The target is a bacterial nucleotidyltransferase domain-containing protein.

Target sequence: MNIAKSKIKRRKSSVFRYKVIRKIRERISEYRPDKVYLFGSYARGEADELSDIDLVVIKETGEAFFDRIRHILKILDLNRAVDVLVYTPLEFQEMLQRENAFAEMILEEGILIYGR

Starting nanobody, numbered sequentially along the chain: QVQLVESGGGSVQAGGSLRLSCAASGVEGEFQFMGWFRQAPGKQREFVAAIHLTYGFAYYADSVKGRFTITRDNAKNTMYLQMDSLKPEDTAVYYCNAIELGPGGEMEDYWGQGTQVTVSS

A model of the two together, with the target as the first chain:
Amino acid sequence: MNIAKSKIKRRKSSVFRYKVIRKIRERISEYRPDKVYLFGSYARGEADELSDIDLVVIKETGEAFFDRIRHILKILDLNRAVDVLVYTPLEFQEMLQRENAFAEMILEEGILIYGR
Amino acid sequence: QVQLVESGGGSVQAGGSLRLSCAASGVEGEFQFMGWFRQAPGKQREFVAAIHLTYGFAYYADSVKGRFTITRDNAKNTMYLQMDSLKPEDTAVYYCNAIELGPGGEMEDYWGQGTQVTVSS
């Protein structure tokens, strides 16, 4: 557990060296999500300028699944591909309770870039 | 350009099963998602299921959870919807949908022509 805790703290600090990640954090505040996780190559420290940006957003919302994604992409307005998924807190909690492999990967590899 | 072709629709009795297919062609970019919507007579089109094509995560409408399974055959560029324990309320035209994320961050929707599913009592 100490290794996982250290990795999360280090990767969170390291990922903010990327201008695009700082911009995401700034712009996503308009949406007022509970949490935003960065995952994929950026979170692993393997990203370059060609890498996709991968996000999971936790937000209470009544929007339909794809409309949530359209909403975030409009807010971010980054002129590059962002692969984002939006779950309500209950949806993500249910995924974890069912040991969903994707949700577990987000907790294991993801870096919290917004929220607590 | 991009074409989505559904197949597998038909008529079954309640409690039966059907498997829908959606074959995609003409793709220059990468789809991030594929999914299914349905529209019953006199109702608005509603979301059924979606799958993320890189990570394989599936998301389902509450009305179909536990009965429907969305999958992808990576080798055939084809998505499937396995529909078990069908109810008369599942009667609708089912539409395949695909979402491409462009380099500018825009979502682009593609739709199939629809396939009829009829579930009789």

All structures and binding outcomes here are computer predictions, not measurements.

We begin with Y59->F in the binder's CDR2, which is predicted to render the binder less potent at binding the target. The tyrosine rests against target F65 and E91 and hydrogen-bonds to target R68 and E91. Phenylalanine keeps the packing but has no hydroxyl for those bonds, and binder M107 also loses touch with target I69. The likely cost is a bulky ring left beside charged residues with nothing polar to offer them. The starting sequence remains our working design, the one each new mutation is made on.

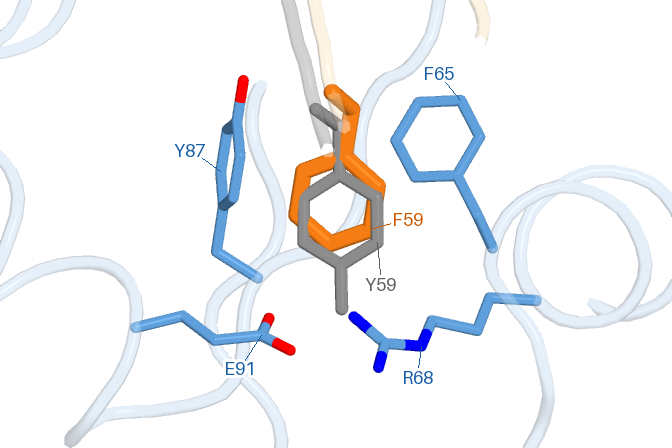
Binder Y59->F with target F65, R68, Y87 and E91, showing the old side chain in gray, the new one in orange and target residues in blue. Only one of the repeated predictions is pictured each time, with dashes for its possible hydrogen bonds; the discussion ignores those that don't recur across predictions.

With I99->F in CDR3, the modelled complex seems far more loosely bound. Isoleucine lies against target F66, whereas the phenylalanine version cannot be placed reliably on the target. Two aromatic rings can pair well, but only if there is room, and this spot probably lacks it.

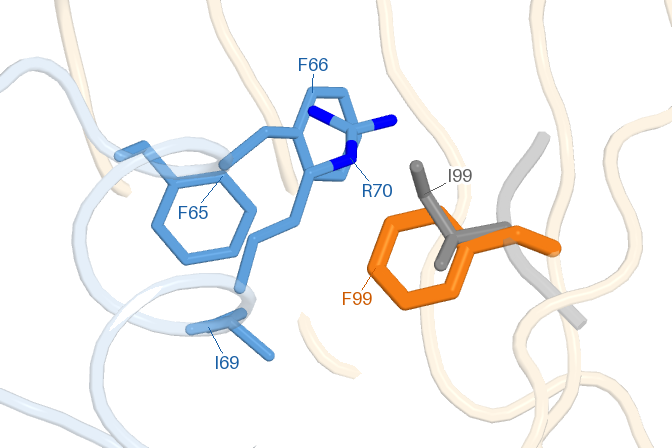
Binder I99->F with target F65, F66, I69 and R70.

Against the target, the D109->P form is predicted to perform on a par with the working design. This CDR3 aspartate makes a salt bridge with target R70, while proline makes no lasting contact. Meanwhile, target L73 trades binder M107 for binder L101. The salt bridge appears dispensable, but with no gain, D109 stays.

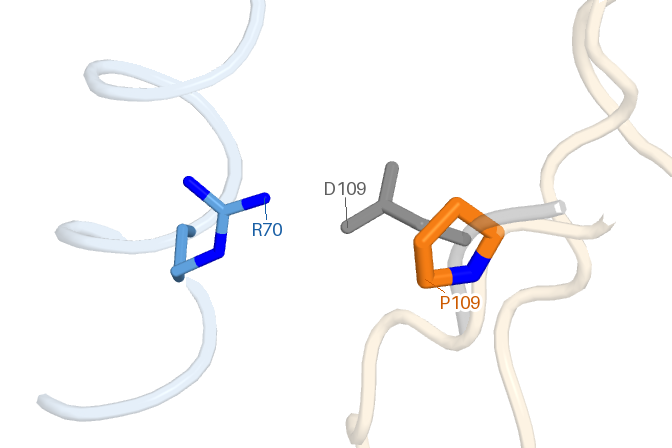
Binder D109->P with target R70.

F33->V, in CDR1, is expected to make the binder much less potent. The phenylalanine touches target F65, F66 and I69 on a helix and L85 on a strand, so it spans a broad hydrophobic patch. With valine, no dependable binding geometry emerges. Valine is also nonpolar, but presumably too short to cover that surface.

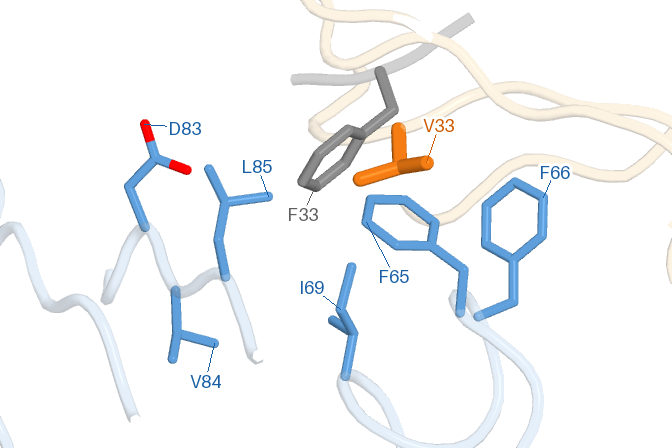
Binder F33->V with target F65, F66, I69 and L85.

With A50->L in CDR2 and I99->A in CDR3, the computed complex looks much looser. Binder A50 normally sits against target F65 and F66, and binder I99 against F66; the double mutant has no well-defined placement. Leucine may crowd the rings, or alanine may leave a gap, and this design cannot separate the two.

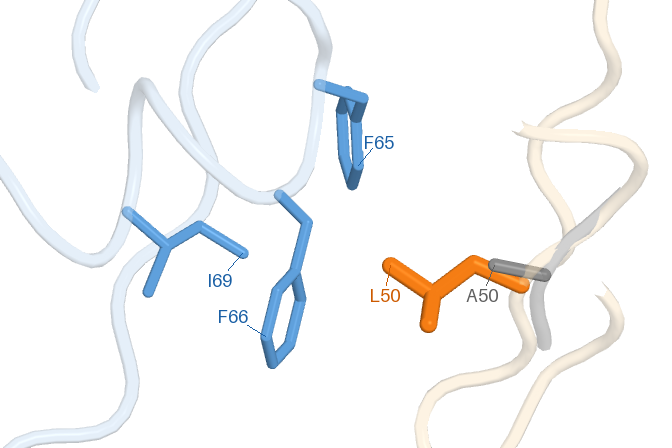
Binder A50->L with target F65, F66 and I69.

The Y55->D form performs far worse than the working design in the prediction. This CDR2 tyrosine leans on target F39 and F102, and with aspartate the binder's position becomes uncertain. A short, charged side chain is costly to strip of water and is probably a poor partner for those aromatic rings.

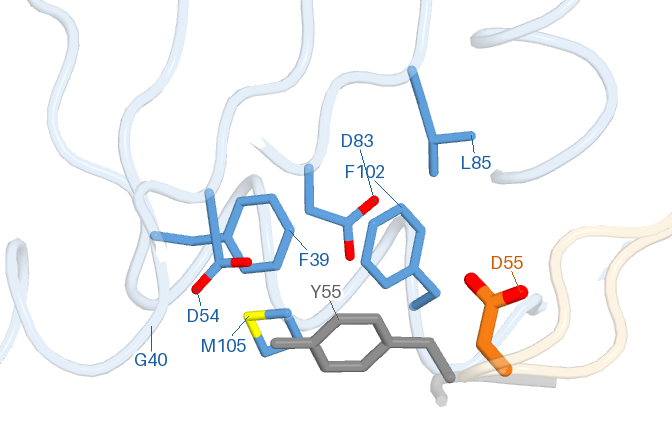
Binder Y55->D with target F39, D54, D83 and F102.

M107->I, in CDR3, sharply lowers the binder's predicted potency. Methionine lies along target I69, R70 and L73, while the isoleucine version finds no convincing fit. The two residues are similar in size and both hydrophobic, so shape is the likely issue: methionine is long and flexible, and isoleucine branches next to the backbone.

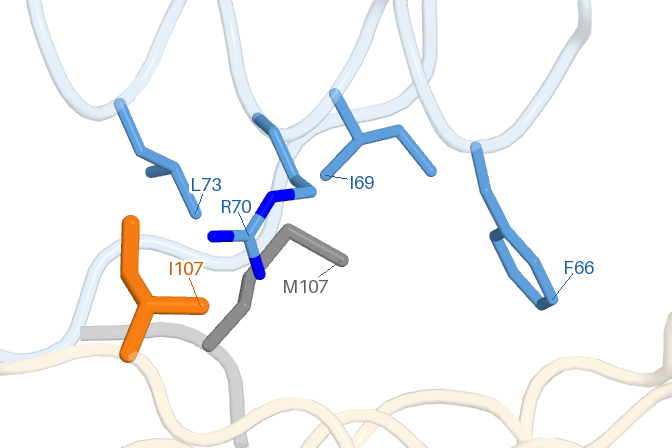
Binder M107->I with target F66, I69, R70 and L73.

With L101->Y in CDR3, the modelled complex seems more loosely bound. Leucine contacts target V82 on a strand, and tyrosine keeps that contact while reaching target D83 as well. Touching more of the target is not automatically useful. The ring may shield the aspartate from water without repaying it, though the contacts do not settle the cause.

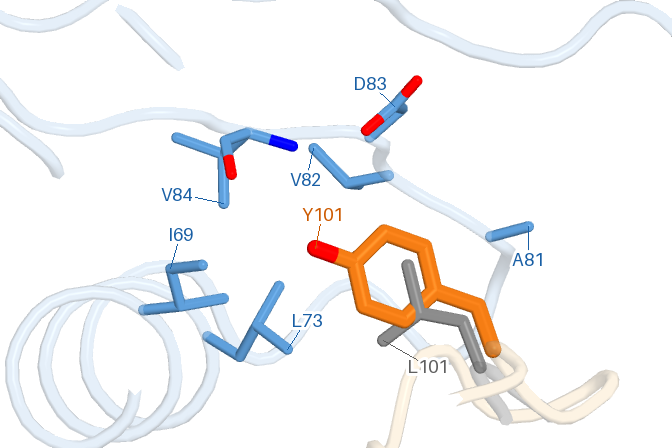
Binder L101->Y with target I69, L73, V82 and D83.

The A50->W form is predicted to fall far below the working design. Alanine's methyl group tucks against target F65 and F66, and with tryptophan there is no trustworthy arrangement of the two proteins. Here position 50 changes alone, giving cleaner evidence that the space probably suits only a small side chain.

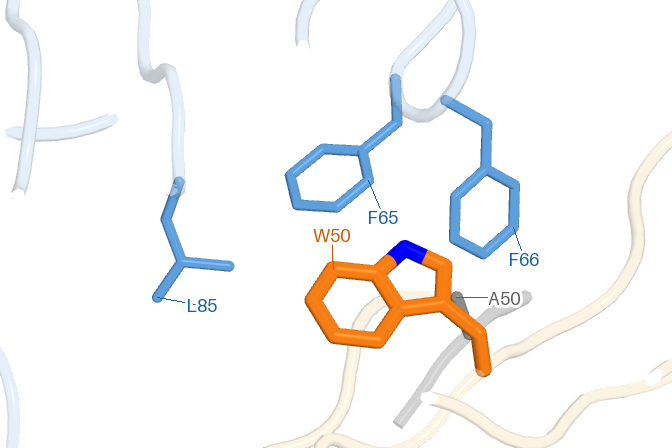
Binder A50->W with target F65, F66 and L85.

Together, I99->V and G104->S in CDR3 leave the binder neither more nor less potent in the prediction. Valine keeps isoleucine's contact with target F66. Binder G104 grazes target N79 and R80, and serine grazes L78 in the same target loop. Both mutations may be neutral, or their effects may cancel. The pair is not adopted.

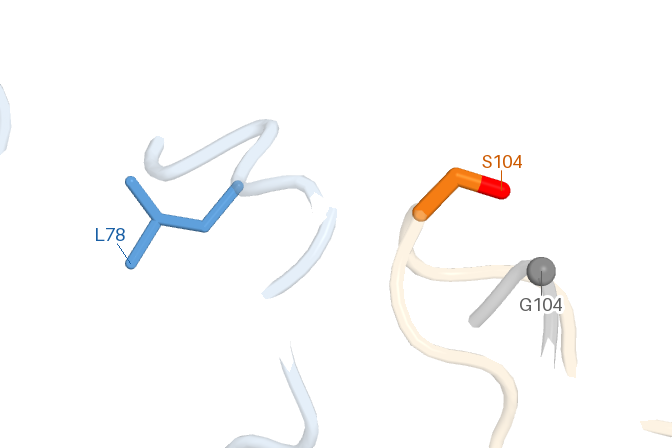
Binder G104->S with target L78, the old binder overlaid on the new pose.

With F33->H, the computed complex appears far less tightly bound. Histidine retains a flat ring, yet the packing against target F65, F66, I69 and L85 gives way to an uncertain placement. A ring alone seems insufficient, probably because this one is smaller and more polar than the patch prefers.

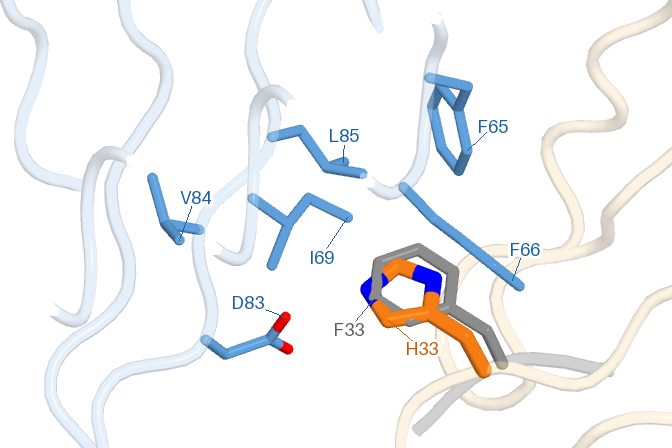
Binder F33->H with target F65, F66, I69 and L85.

Against the target, the M107->Y form is expected to do much worse than the working design. Where methionine fits along target I69, R70 and L73, tyrosine yields no reliable complex. Taken with the isoleucine result, this suggests that the helix surface suits a slender, adaptable chain better than a branch or a rigid ring.

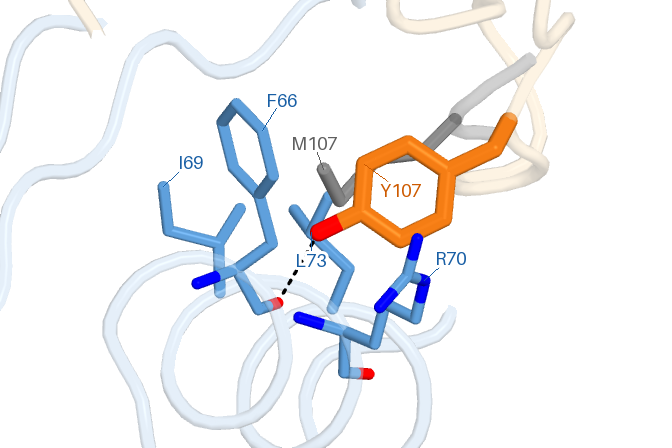
Binder M107->Y with target F66, I69, R70 and L73.

G102->T, in CDR3, is predicted to render the binder more potent. Glycine and threonine both merely brush target A81, so the contacts do not explain the gain. One possibility is that threonine restricts the backbone and helps the loop hold its binding shape. The working design now carries G102->T.

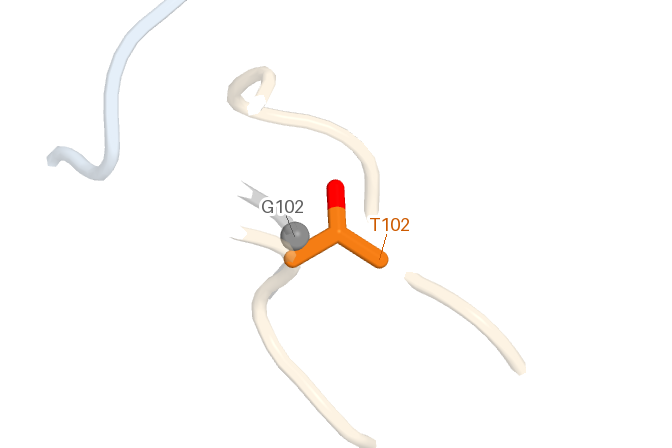
Binder G102->T, with no target residue near enough to be drawn.

With G105->F added in CDR3, the modelled complex seems much more loosely bound. Glycine lightly touches target L73, R80 and A81, but phenylalanine finds no steady partner. Farther away, binder F47 loses contact with target F66, and binder Y59 loses its hydrogen bonds to target R68 and E91. Bulk here may distort the loop and shift the whole binder.

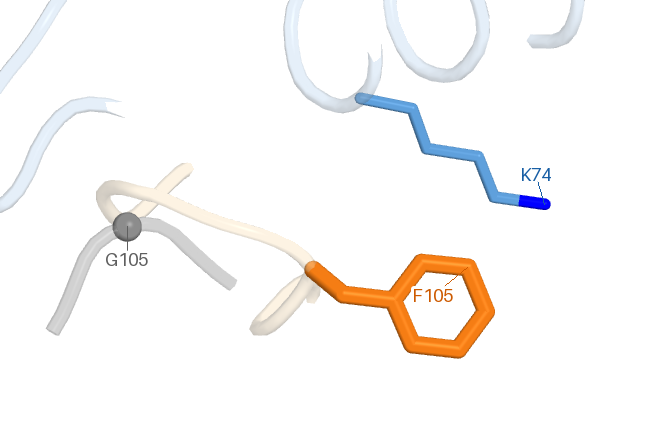
Binder G105->F with target K74, the old binder overlaid on the new pose.

The form carrying Y55->R and D109->S is predicted to perform far worse than the working design. It gives up both the ring facing target F39 and F102 and the charge paired with target R70, and it has no clear binding position. Since proline is tolerated at binder 109 and aspartate is not at 55, Y55->R is the likelier culprit, though neither mutation is tested alone.

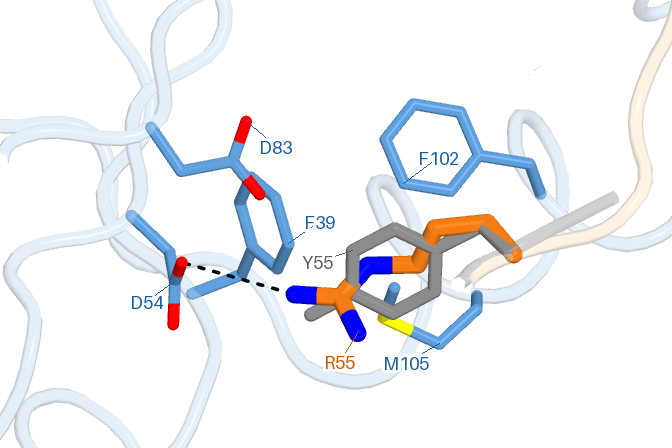
Binder Y55->R with target F39, D54, D83 and F102.

D109->E leaves the binder's expected potency about the same. The longer acid preserves the salt bridge with target R70. Binder P103 and G105 gain backbone hydrogen bonds to target R80, while binder L101 loses contact with target A81 and V82. These changes may offset each other, and the working design keeps D109.

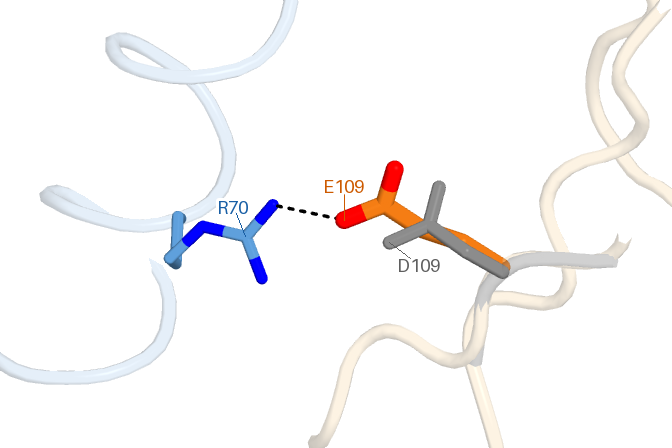
Binder D109->E with target R70.

With F33->R, the predicted complex is far looser. The ring that covers target F65, F66, I69 and L85 becomes a flexible, charged chain, and the binder can no longer be positioned with confidence. Burying a charge in that patch is probably costly. Valine, histidine and arginine all point to a need for a large nonpolar surface here.

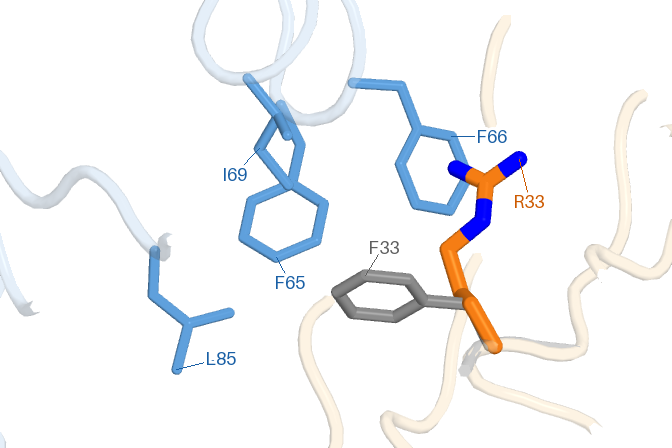
Binder F33->R with target F65, F66, I69 and L85, the variant overlaid on the earlier design's pose.

The I99->V form, this time without G104->S, is predicted to outperform the working design. Valine is one carbon smaller and still meets target F66. Binder P103 and G105 gain backbone hydrogen bonds to target R80, while binder L101 parts from target A81 and binder M107 from target L73. The smaller residue may let CDR3 settle more comfortably, but the same bonds appear with D109->E without benefit, so they are not a full explanation. The earlier neutral valine design has G104->S and lacks G102->T, and either difference could matter. I99->V joins the working design.

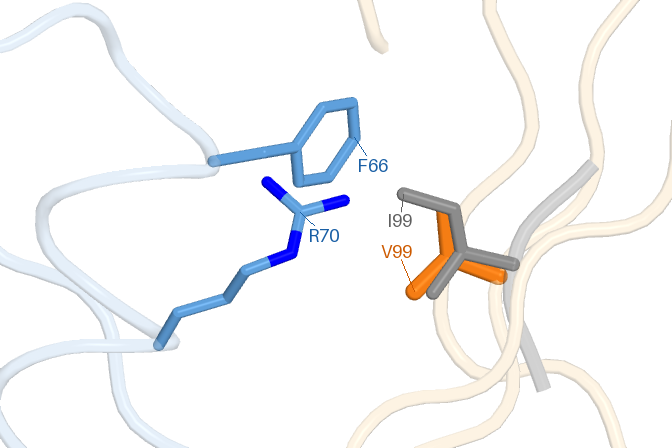
Binder I99->V with target F66 and R70.

F57->P and Y59->N, made together in CDR2, raise the binder's predicted potency. Binder F57 contacts target Y87 and F102, and proline keeps only F102. Asparagine at binder 59 stays against target F65 but gives up tyrosine's contacts with target R68 and E91. Elsewhere, binder Q32 comes to rest on target D83. The tyrosine's hydrogen bonds are thus dispensable in this setting, perhaps because a small polar residue, unlike phenylalanine, leaves those charges open to water. Proline may also stiffen the loop, but neither mutation can be credited separately. Both are kept.

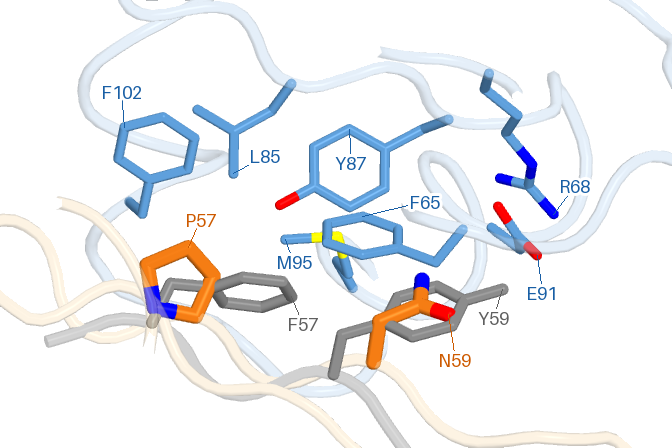
Binder F57->P and Y59->N with target F65, R68, Y87, E91 and F102.

The best design overall combines F57->P, Y59->N, I99->V and G102->T. It is predicted to bind far better than the starting nanobody, with a confidently modelled interface.

Final sequence: QVQLVESGGGSVQAGGSLRLSCAASGVEGEFQFMGWFRQAPGKQREFVAAIHLTYGPANYADSVKGRFTITRDNAKNTMYLQMDSLKPEDTAVYYCNAVELTPGGEMEDYWGQGTQVTVSS

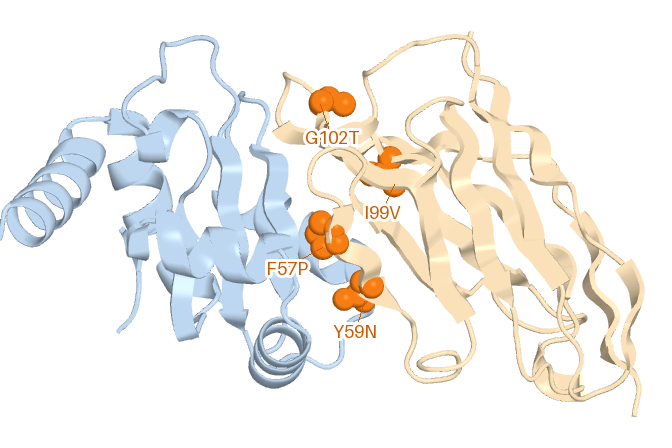
The whole final complex, with the target in pale blue, the binder in pale orange and the side chains changed from the start as orange spheres.

What, then, does this target want from a binder? The predictions favor a closely fitted hydrophobic surface around target F65, F66, I69 and L85. On the binder, that means phenylalanine at 33, a small residue such as alanine at 50, a compact valine at 99 and a flexible methionine at 107, supported by framework F37 and F47. They also favor an aromatic residue at binder 55, facing target F39 and F102, and leucine over tyrosine at binder 101, beside target V82.

Around this core, the favored design has threonine at binder 102 and the pairing of P57 with N59. Its polar contacts include binder H52 with target D83, never varied here, and backbone hydrogen bonds from binder P103 to target R80 and A81 and from binder G105 to target R80. The salt bridge between binder D109 and target R70 appears optional.

On the binder, the predictions argue against large rings at 50, 99 and 105, a smaller or more polar residue at 33, charge at 55, a branch or ring at 107, and phenylalanine in place of tyrosine at 59. They favor preserving the fit of the core and adjusting the loops around it over adding bulk to reach more of the target.